Researcher: The target is heme oxygenase from Pseudomonadota: MKSSATPPYNSKQAVREALRDATNDYHKRLNQHRLLVGLTQPGYSLDTYRNLLTAYYYLYQALEGRLIAFQPSKDCQLDYSQRVKLPWICRDLAFLGVDPLAGGCETAQNIPAPPVTSIGEYTGVLYVIEGSMLGGQLISRSLEAHHGLSGEAGACFYRGYGQDTALMWQDFLRFAENIAGDDQERLAAERAACQTFQFFIKVLDDCAYS

The starting minibinder is: MRERREFDFDVYLLFDSFDWMFDYLTKRLPDSDSREIYQLVVELMEEYIDYAEYNLDTDDPDTLFEEGKKFVRERV

Here is the predicted structure of the unmutated complex.
Amino acid sequence: MKSSATPPYNSKQAVREALRDATNDYHKRLNQHRLLVGLTQPGYSLDTYRNLLTAYYYLYQALEGRLIAFQPSKDCQLDYSQRVKLPWICRDLAFLGVDPLAGGCETAQNIPAPPVTSIGEYTGVLYVIEGSMLGGQLISRSLEAHHGLSGEAGACFYRGYGQDTALMWQDFLRFAENIAGDDQERLAAERAACQTFQFFIKVLDDCAYS
Amino acid sequence: MRERREFDFDVYLLFDSFDWMFDYLTKRLPDSDSREIYQLVVELMEEYIDYAEYNLDTDDPDTLFEEGKKFVRERV
Repeated sequence: MKSSATPPYNSKQAVREALRDATNDYHKRLNQHRLLVGLTQPGYSLDTYRNLLTAYYYLYQALEGRLIAFQPSKDCQLDYSQRVKLPWICRDLAFLGVDPLAGGCETAQNIPAPPVTSIGEYTGVLYVIEGSMLGGQLISRSLEAHHGLSGEAGACFYRGYGQDTALMWQDFLRFAENIAGDDQERLAAERAACQTFQFFIKVLDDCAYS
Repeated sequence: MRERREFDFDVYLLFDSFDWMFDYLTKRLPDSDSREIYQLVVELMEEYIDYAEYNLDTDDPDTLFEEGKKFVRERV
């Protein structure tokens, strides 16, 4: 029998709600981007998907480099090495016949990624990229139904963690509560999350080629 | 007679809806493990999308999110 304990109620809500409130408008703007609109609908083309994944290659290359460089701190309780997504993107691009280095996203490399130099900034970037995984099973099923892709062939990124997706998110939320009592780090997380959504929008704009 | 609408349940709506549903169901179903609850979230989300396409007269993501919460509360 597992011991049942009343879960801590208030701390989890404070950081997550602050991040949601700070980023809501940017998140809505990102989702209206032409590379993302219609992702779950039958009319969404494989060419649009190839362009989306090309943009994701540049996004995750820049972001994950910074996340990995930061996490060596002994005080960082969340190990990003178990969360790396670029290999999934690369497998998908290879399956789809795309070389992201041969494409027309030449100026995306000049778009500054958000810095990751504190636990707050680390938390803010993770909020965006870990949260984006939550709907992946539904998106993956749609890609399968409309284009015959699978988690082994073209939809590795959206399959993501598979059945562990919610567990990975819960572990992140528990980690994020570590900054609940630190106003400077919480504000840094809010800024970094906003900057990350803006970074996504800017790179998608640069790679939005029909 | 109401026509079925095809909704674009975008990445933002899926993010918020999955996050809320998973937290809600975890509290309601303490004997179920995380994978069982996540599978249920996926199933409820599919059922809600089908429900919304037949029964809701809105494209507003905030309204669709709030109606999704109501849909789940009434069934679980």

Modeller: All structures and binding effects here are computed estimates, untested by experiment.

Researcher: What does Y12T do in the binder's first helix?

Modeller: Predicted affinity decreases. Y12 hydrogen-bonds to target N24 and lies against H27, K28 and N31. Threonine hydrogen-bonds to H27 and N31 but packs only against H27, suggesting that the new bonds cannot replace the ring's coverage.

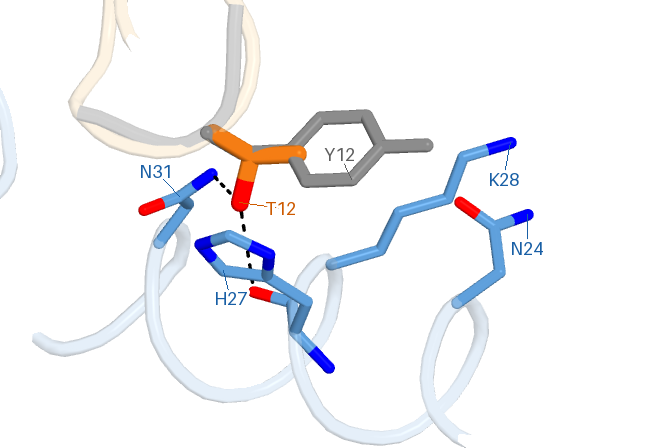
Y12T near target N24, H27, K28 and N31, with the old side chain gray, the new one orange and target residues blue. The close-ups each come from a single predicted structure, whose polar contacts are dashed; the discussion ignores those that don't recur across predictions.

Researcher: And Y12F?

Modeller: This design ranks higher and becomes the parent sequence, the basis for subsequent substitutions. F12 keeps target H27 but loses the N24 hydrogen bond, while binder D19 gains packing against target R16. The site may prefer a ring with no hydroxyl to bury.

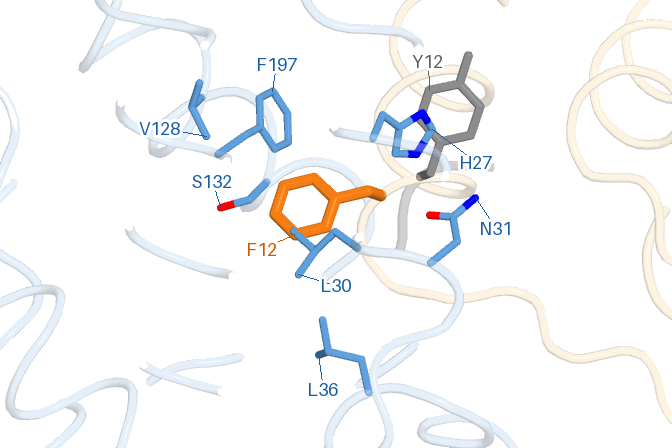
Y12F among target H27, L30, N31 and F197.

Researcher: What about F22I, further along that helix?

Modeller: It is expected to enhance affinity and is carried forward. Both side chains rest against target A166 and Q170, but binder T26 now hydrogen-bonds to Q170. Perhaps the smaller hydrophobic residue lets its neighbours settle better.

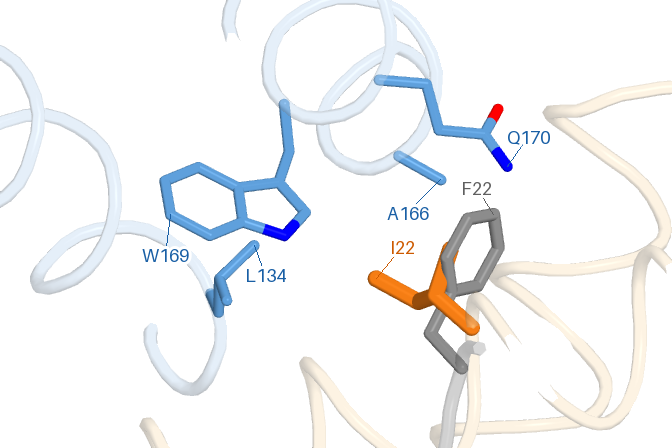
F22I beside target A166, W169 and Q170.

Researcher: How does F7N fare with F65Y?

Modeller: Predicted affinity is essentially unchanged, so neither is kept. Loop residue 7 still hydrogen-bonds to target Q41 through its backbone, which needs no ring. In the third helix, Y65 packs against target R20, which F65 only grazes.

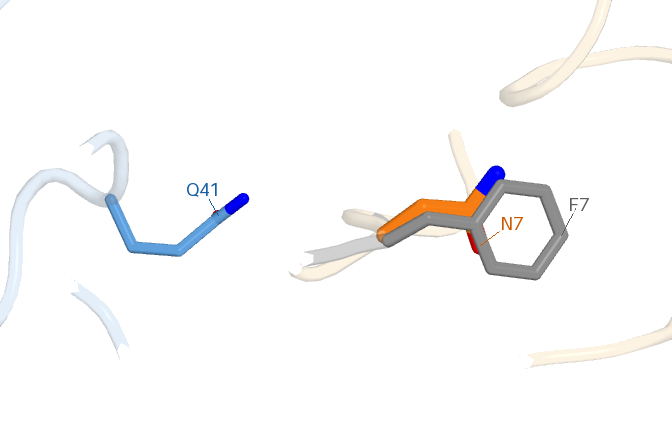
F7N beside target Q41.

Researcher: And E6N with E46L?

Modeller: The design ranks about level, and the parent sequence stays. Loop residue 6 remains marginal. In the second helix, L46 keeps target L138 and replaces the R141 salt bridge with packing, possibly an even trade.

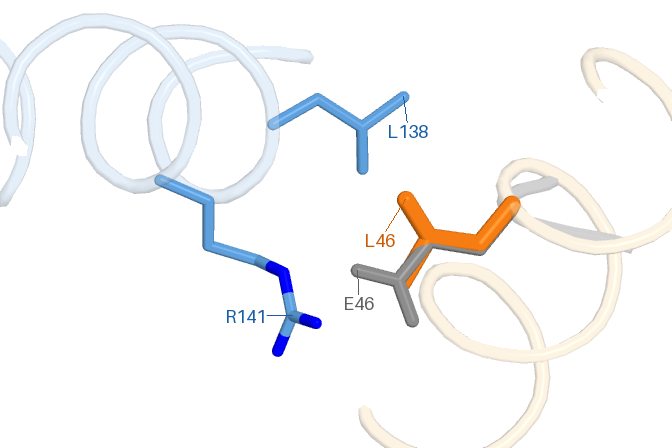
E46L beside target L138 and R141.

Researcher: What happens with I22R and R35Q?

Modeller: The modelled interaction gets much weaker, and both are dropped. R22 loses isoleucine's snug fit against target A166 and Q170. Q35, in the second helix, loses the salt bridge to target D164 and only brushes Q163. Binder D23, T26 and S34 also lose their respective contacts with target R16, Q170 and L167. The whole patch appears to loosen, though either substitution could be responsible.

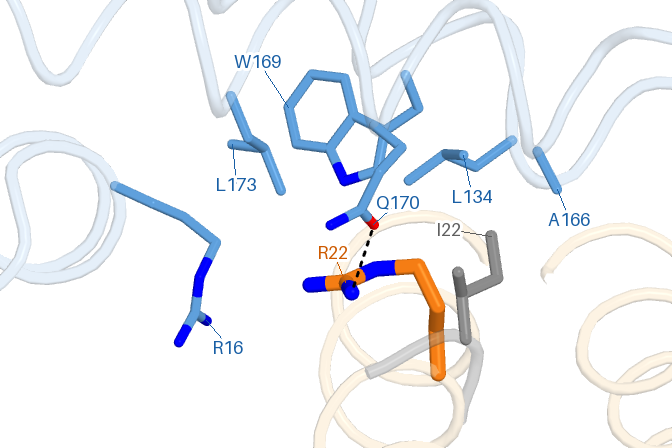
I22R among target A166, W169, Q170 and L173.

Researcher: What about F12L with E46R?

Modeller: Predicted affinity holds roughly steady, leaving the parent sequence in place. In this comparison F12 contacts target H27, L30, N31 and F197, while leucine covers H27, K28 and N31, apparently an adequate nonpolar substitute. R46 keeps target L138 but puts a positive charge near R141 in place of the salt bridge, without an evident net penalty.

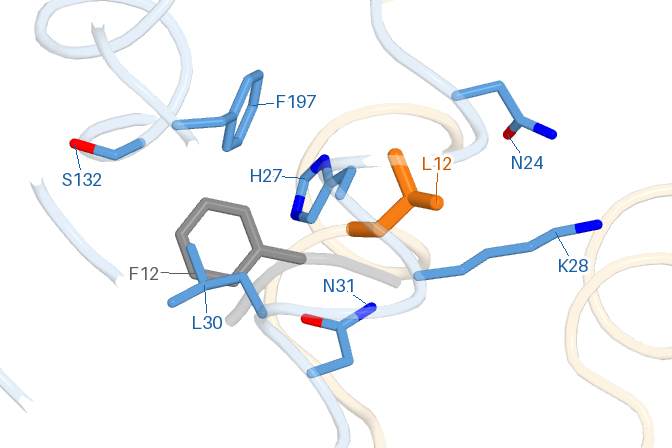
F12L among target H27, K28, N31 and F197.

Researcher: And E6S with F15E?

Modeller: The modelled interaction is about as strong as before, and neither is retained. S6 gives up glancing contacts with target Q41 and P42. In the first helix, E15 loses the ring's packing against target Y127 and W169, but hydrogen-bonds to H27 and reaches S132, which may compensate.

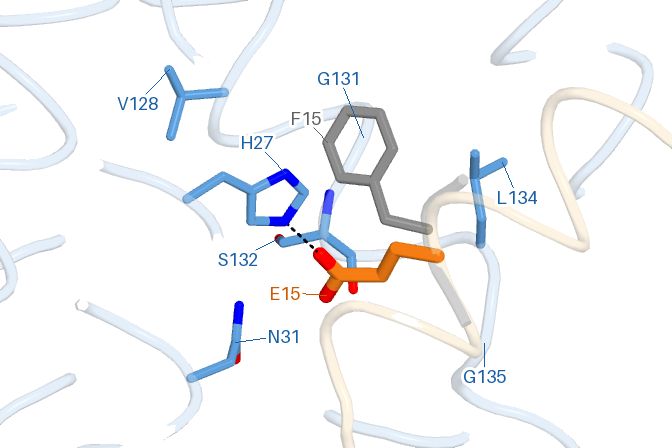
F15E beside target H27, G131 and S132.

Researcher: What does F65Y do alone?

Modeller: The ranking hardly moves, so F65 stays. Here both rings merely skim target R20, suggesting a peripheral position.

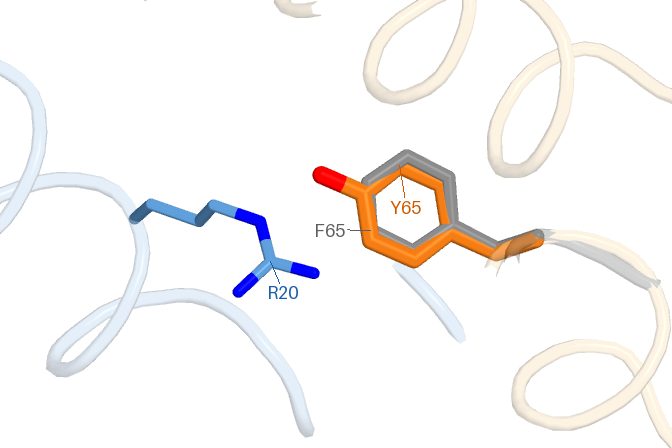
F65Y beside target R20.

Researcher: And L13E, in the first helix?

Modeller: By the model, this design is about as likely to bind, and it is set aside. Leucine grazes target N31, and glutamate only brushes K28 and N31, forming no salt bridge. Binder F9 gains contact with target T40, while binder F12 loses its hold on N31.

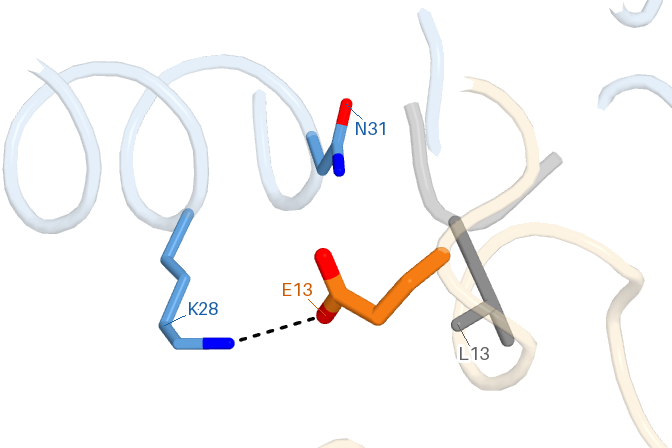
L13E near target K28 and N31.

Researcher: How does I22V compare?

Modeller: Predicted affinity is similar, and I22 remains. Valine meets the same target residues, A166 and Q170, so either compact, branched hydrophobic side chain seems to suit this spot.

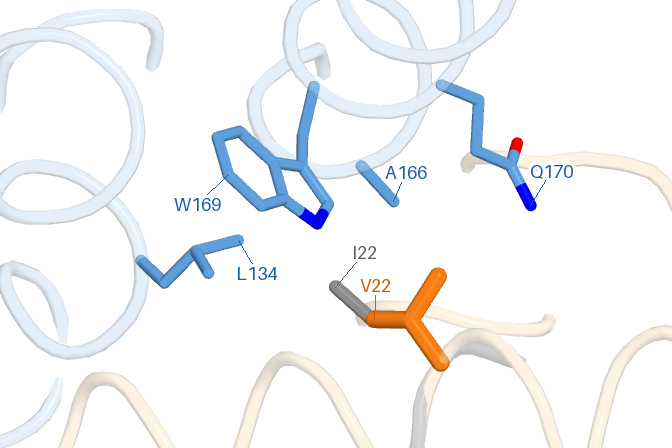
I22V beside target A166, W169 and Q170.

Researcher: What about S34Y, in the second helix?

Modeller: It ranks alongside the parent sequence and is not adopted. Serine touches target L167, and tyrosine extends that to A166 and Q170. However, binder T26 loses its Q170 hydrogen bond, so gains and losses may cancel.

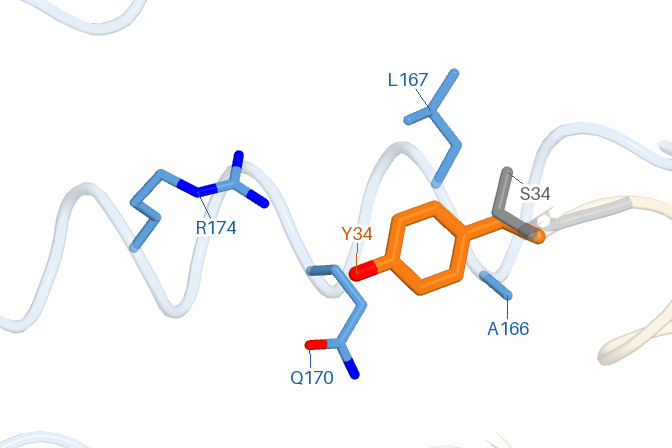
S34Y beside target A166, L167 and Q170.

Researcher: And D10G with F15W?

Modeller: Little change in affinity is expected, and the parent sequence stands. In the loop, glycine gives up aspartate's hydrogen bond and packing with target N31. W15 keeps phenylalanine's partners and adds target V128, S132, L134 and F197, yet the pair shows no net benefit from that wider coverage.

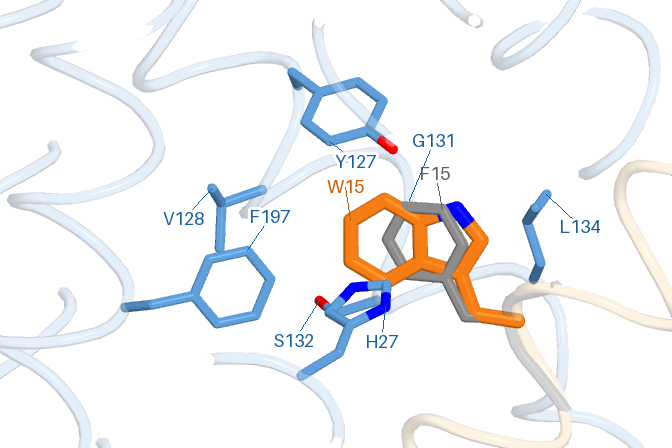
F15W among target H27, Y127, V128, S132 and F197.

Researcher: What about D10G with F7I?

Modeller: Predicted affinity increases, and both enter the parent sequence. I7 loses the backbone hydrogen bond to target Q41, and G10 again scarcely reaches target N31, but the backbone of binder V11 now bonds to N31. Glycine's flexibility might let the loop rearrange, but the contacts do not clearly explain the gain, and neither substitution can take sole credit.

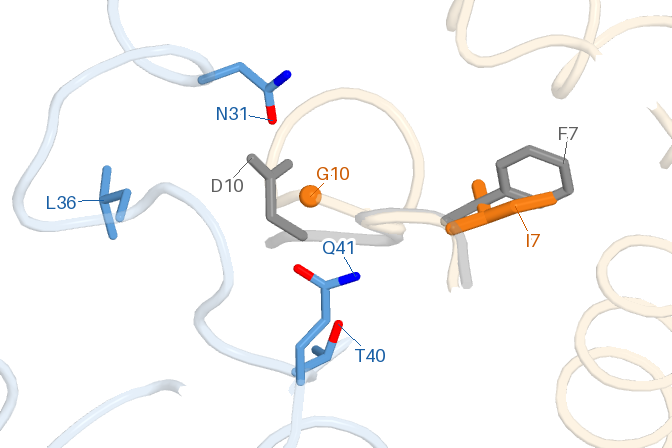
D10G and F7I near target N31, L36, T40 and Q41.

Researcher: And F12V with L14S?

Modeller: This design is less likely to bind, by the model, and is discarded. V12 keeps packing against target H27 and N31 but loses N24, K28 and the backbone bond to N31. Nearby in the first helix, S14 loses leucine's hydrophobic contact with target I139. Both side chains may be too short, though their effects cannot be separated.

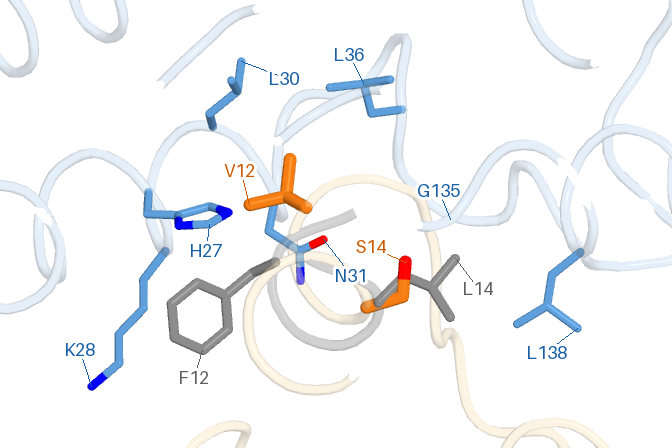
F12V and L14S near target H27, K28, N31 and G135.

Researcher: Which design ranks highest overall?

Modeller: The one carrying F7I, D10G, Y12F and F22I, which ranks far above the start and has a confidently predicted interface: MRERREIDFGVFLLFDSFDWMIDYLTKRLPDSDSREIYQLVVELMEEYIDYAEYNLDTDDPDTLFEEGKKFVRERV

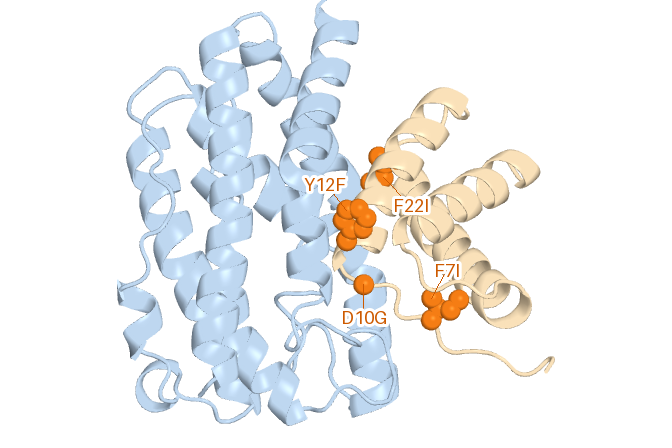
The whole final complex, with the target pale blue, the binder pale orange and side chains that differ from the start as orange spheres.

Researcher: What does this target want from a binder?

Modeller: The predictions favor a nonpolar face on the first helix: phenylalanine at 12 against target H27 and N31, isoleucine or valine at 22 against target A166 and Q170, and binder L14 and F18 against target I139 and L138, respectively. Binder F15 meets target Y127 and W169, although paired substitutions suggest that position is tolerant. In the loop, I7 and G10 are favored together.

Around that face, modelled salt bridges join binder D16 to target R20, binder D19 and D23 to target R16, binder R35 to target D164, and binder D62 to target K28. Binder Y38, V42 and M45 cover the target's Q137 and L138 stretch. Most of these positions are never varied, so their importance is inferred, and the bridge from binder E46 appears dispensable.

The predictions argue against threonine at 12, shortening 12 and 14 together, and combining arginine at 22 with the loss of R35. Larger rings at 15 or 34 add contacts without an evident gain in predicted affinity.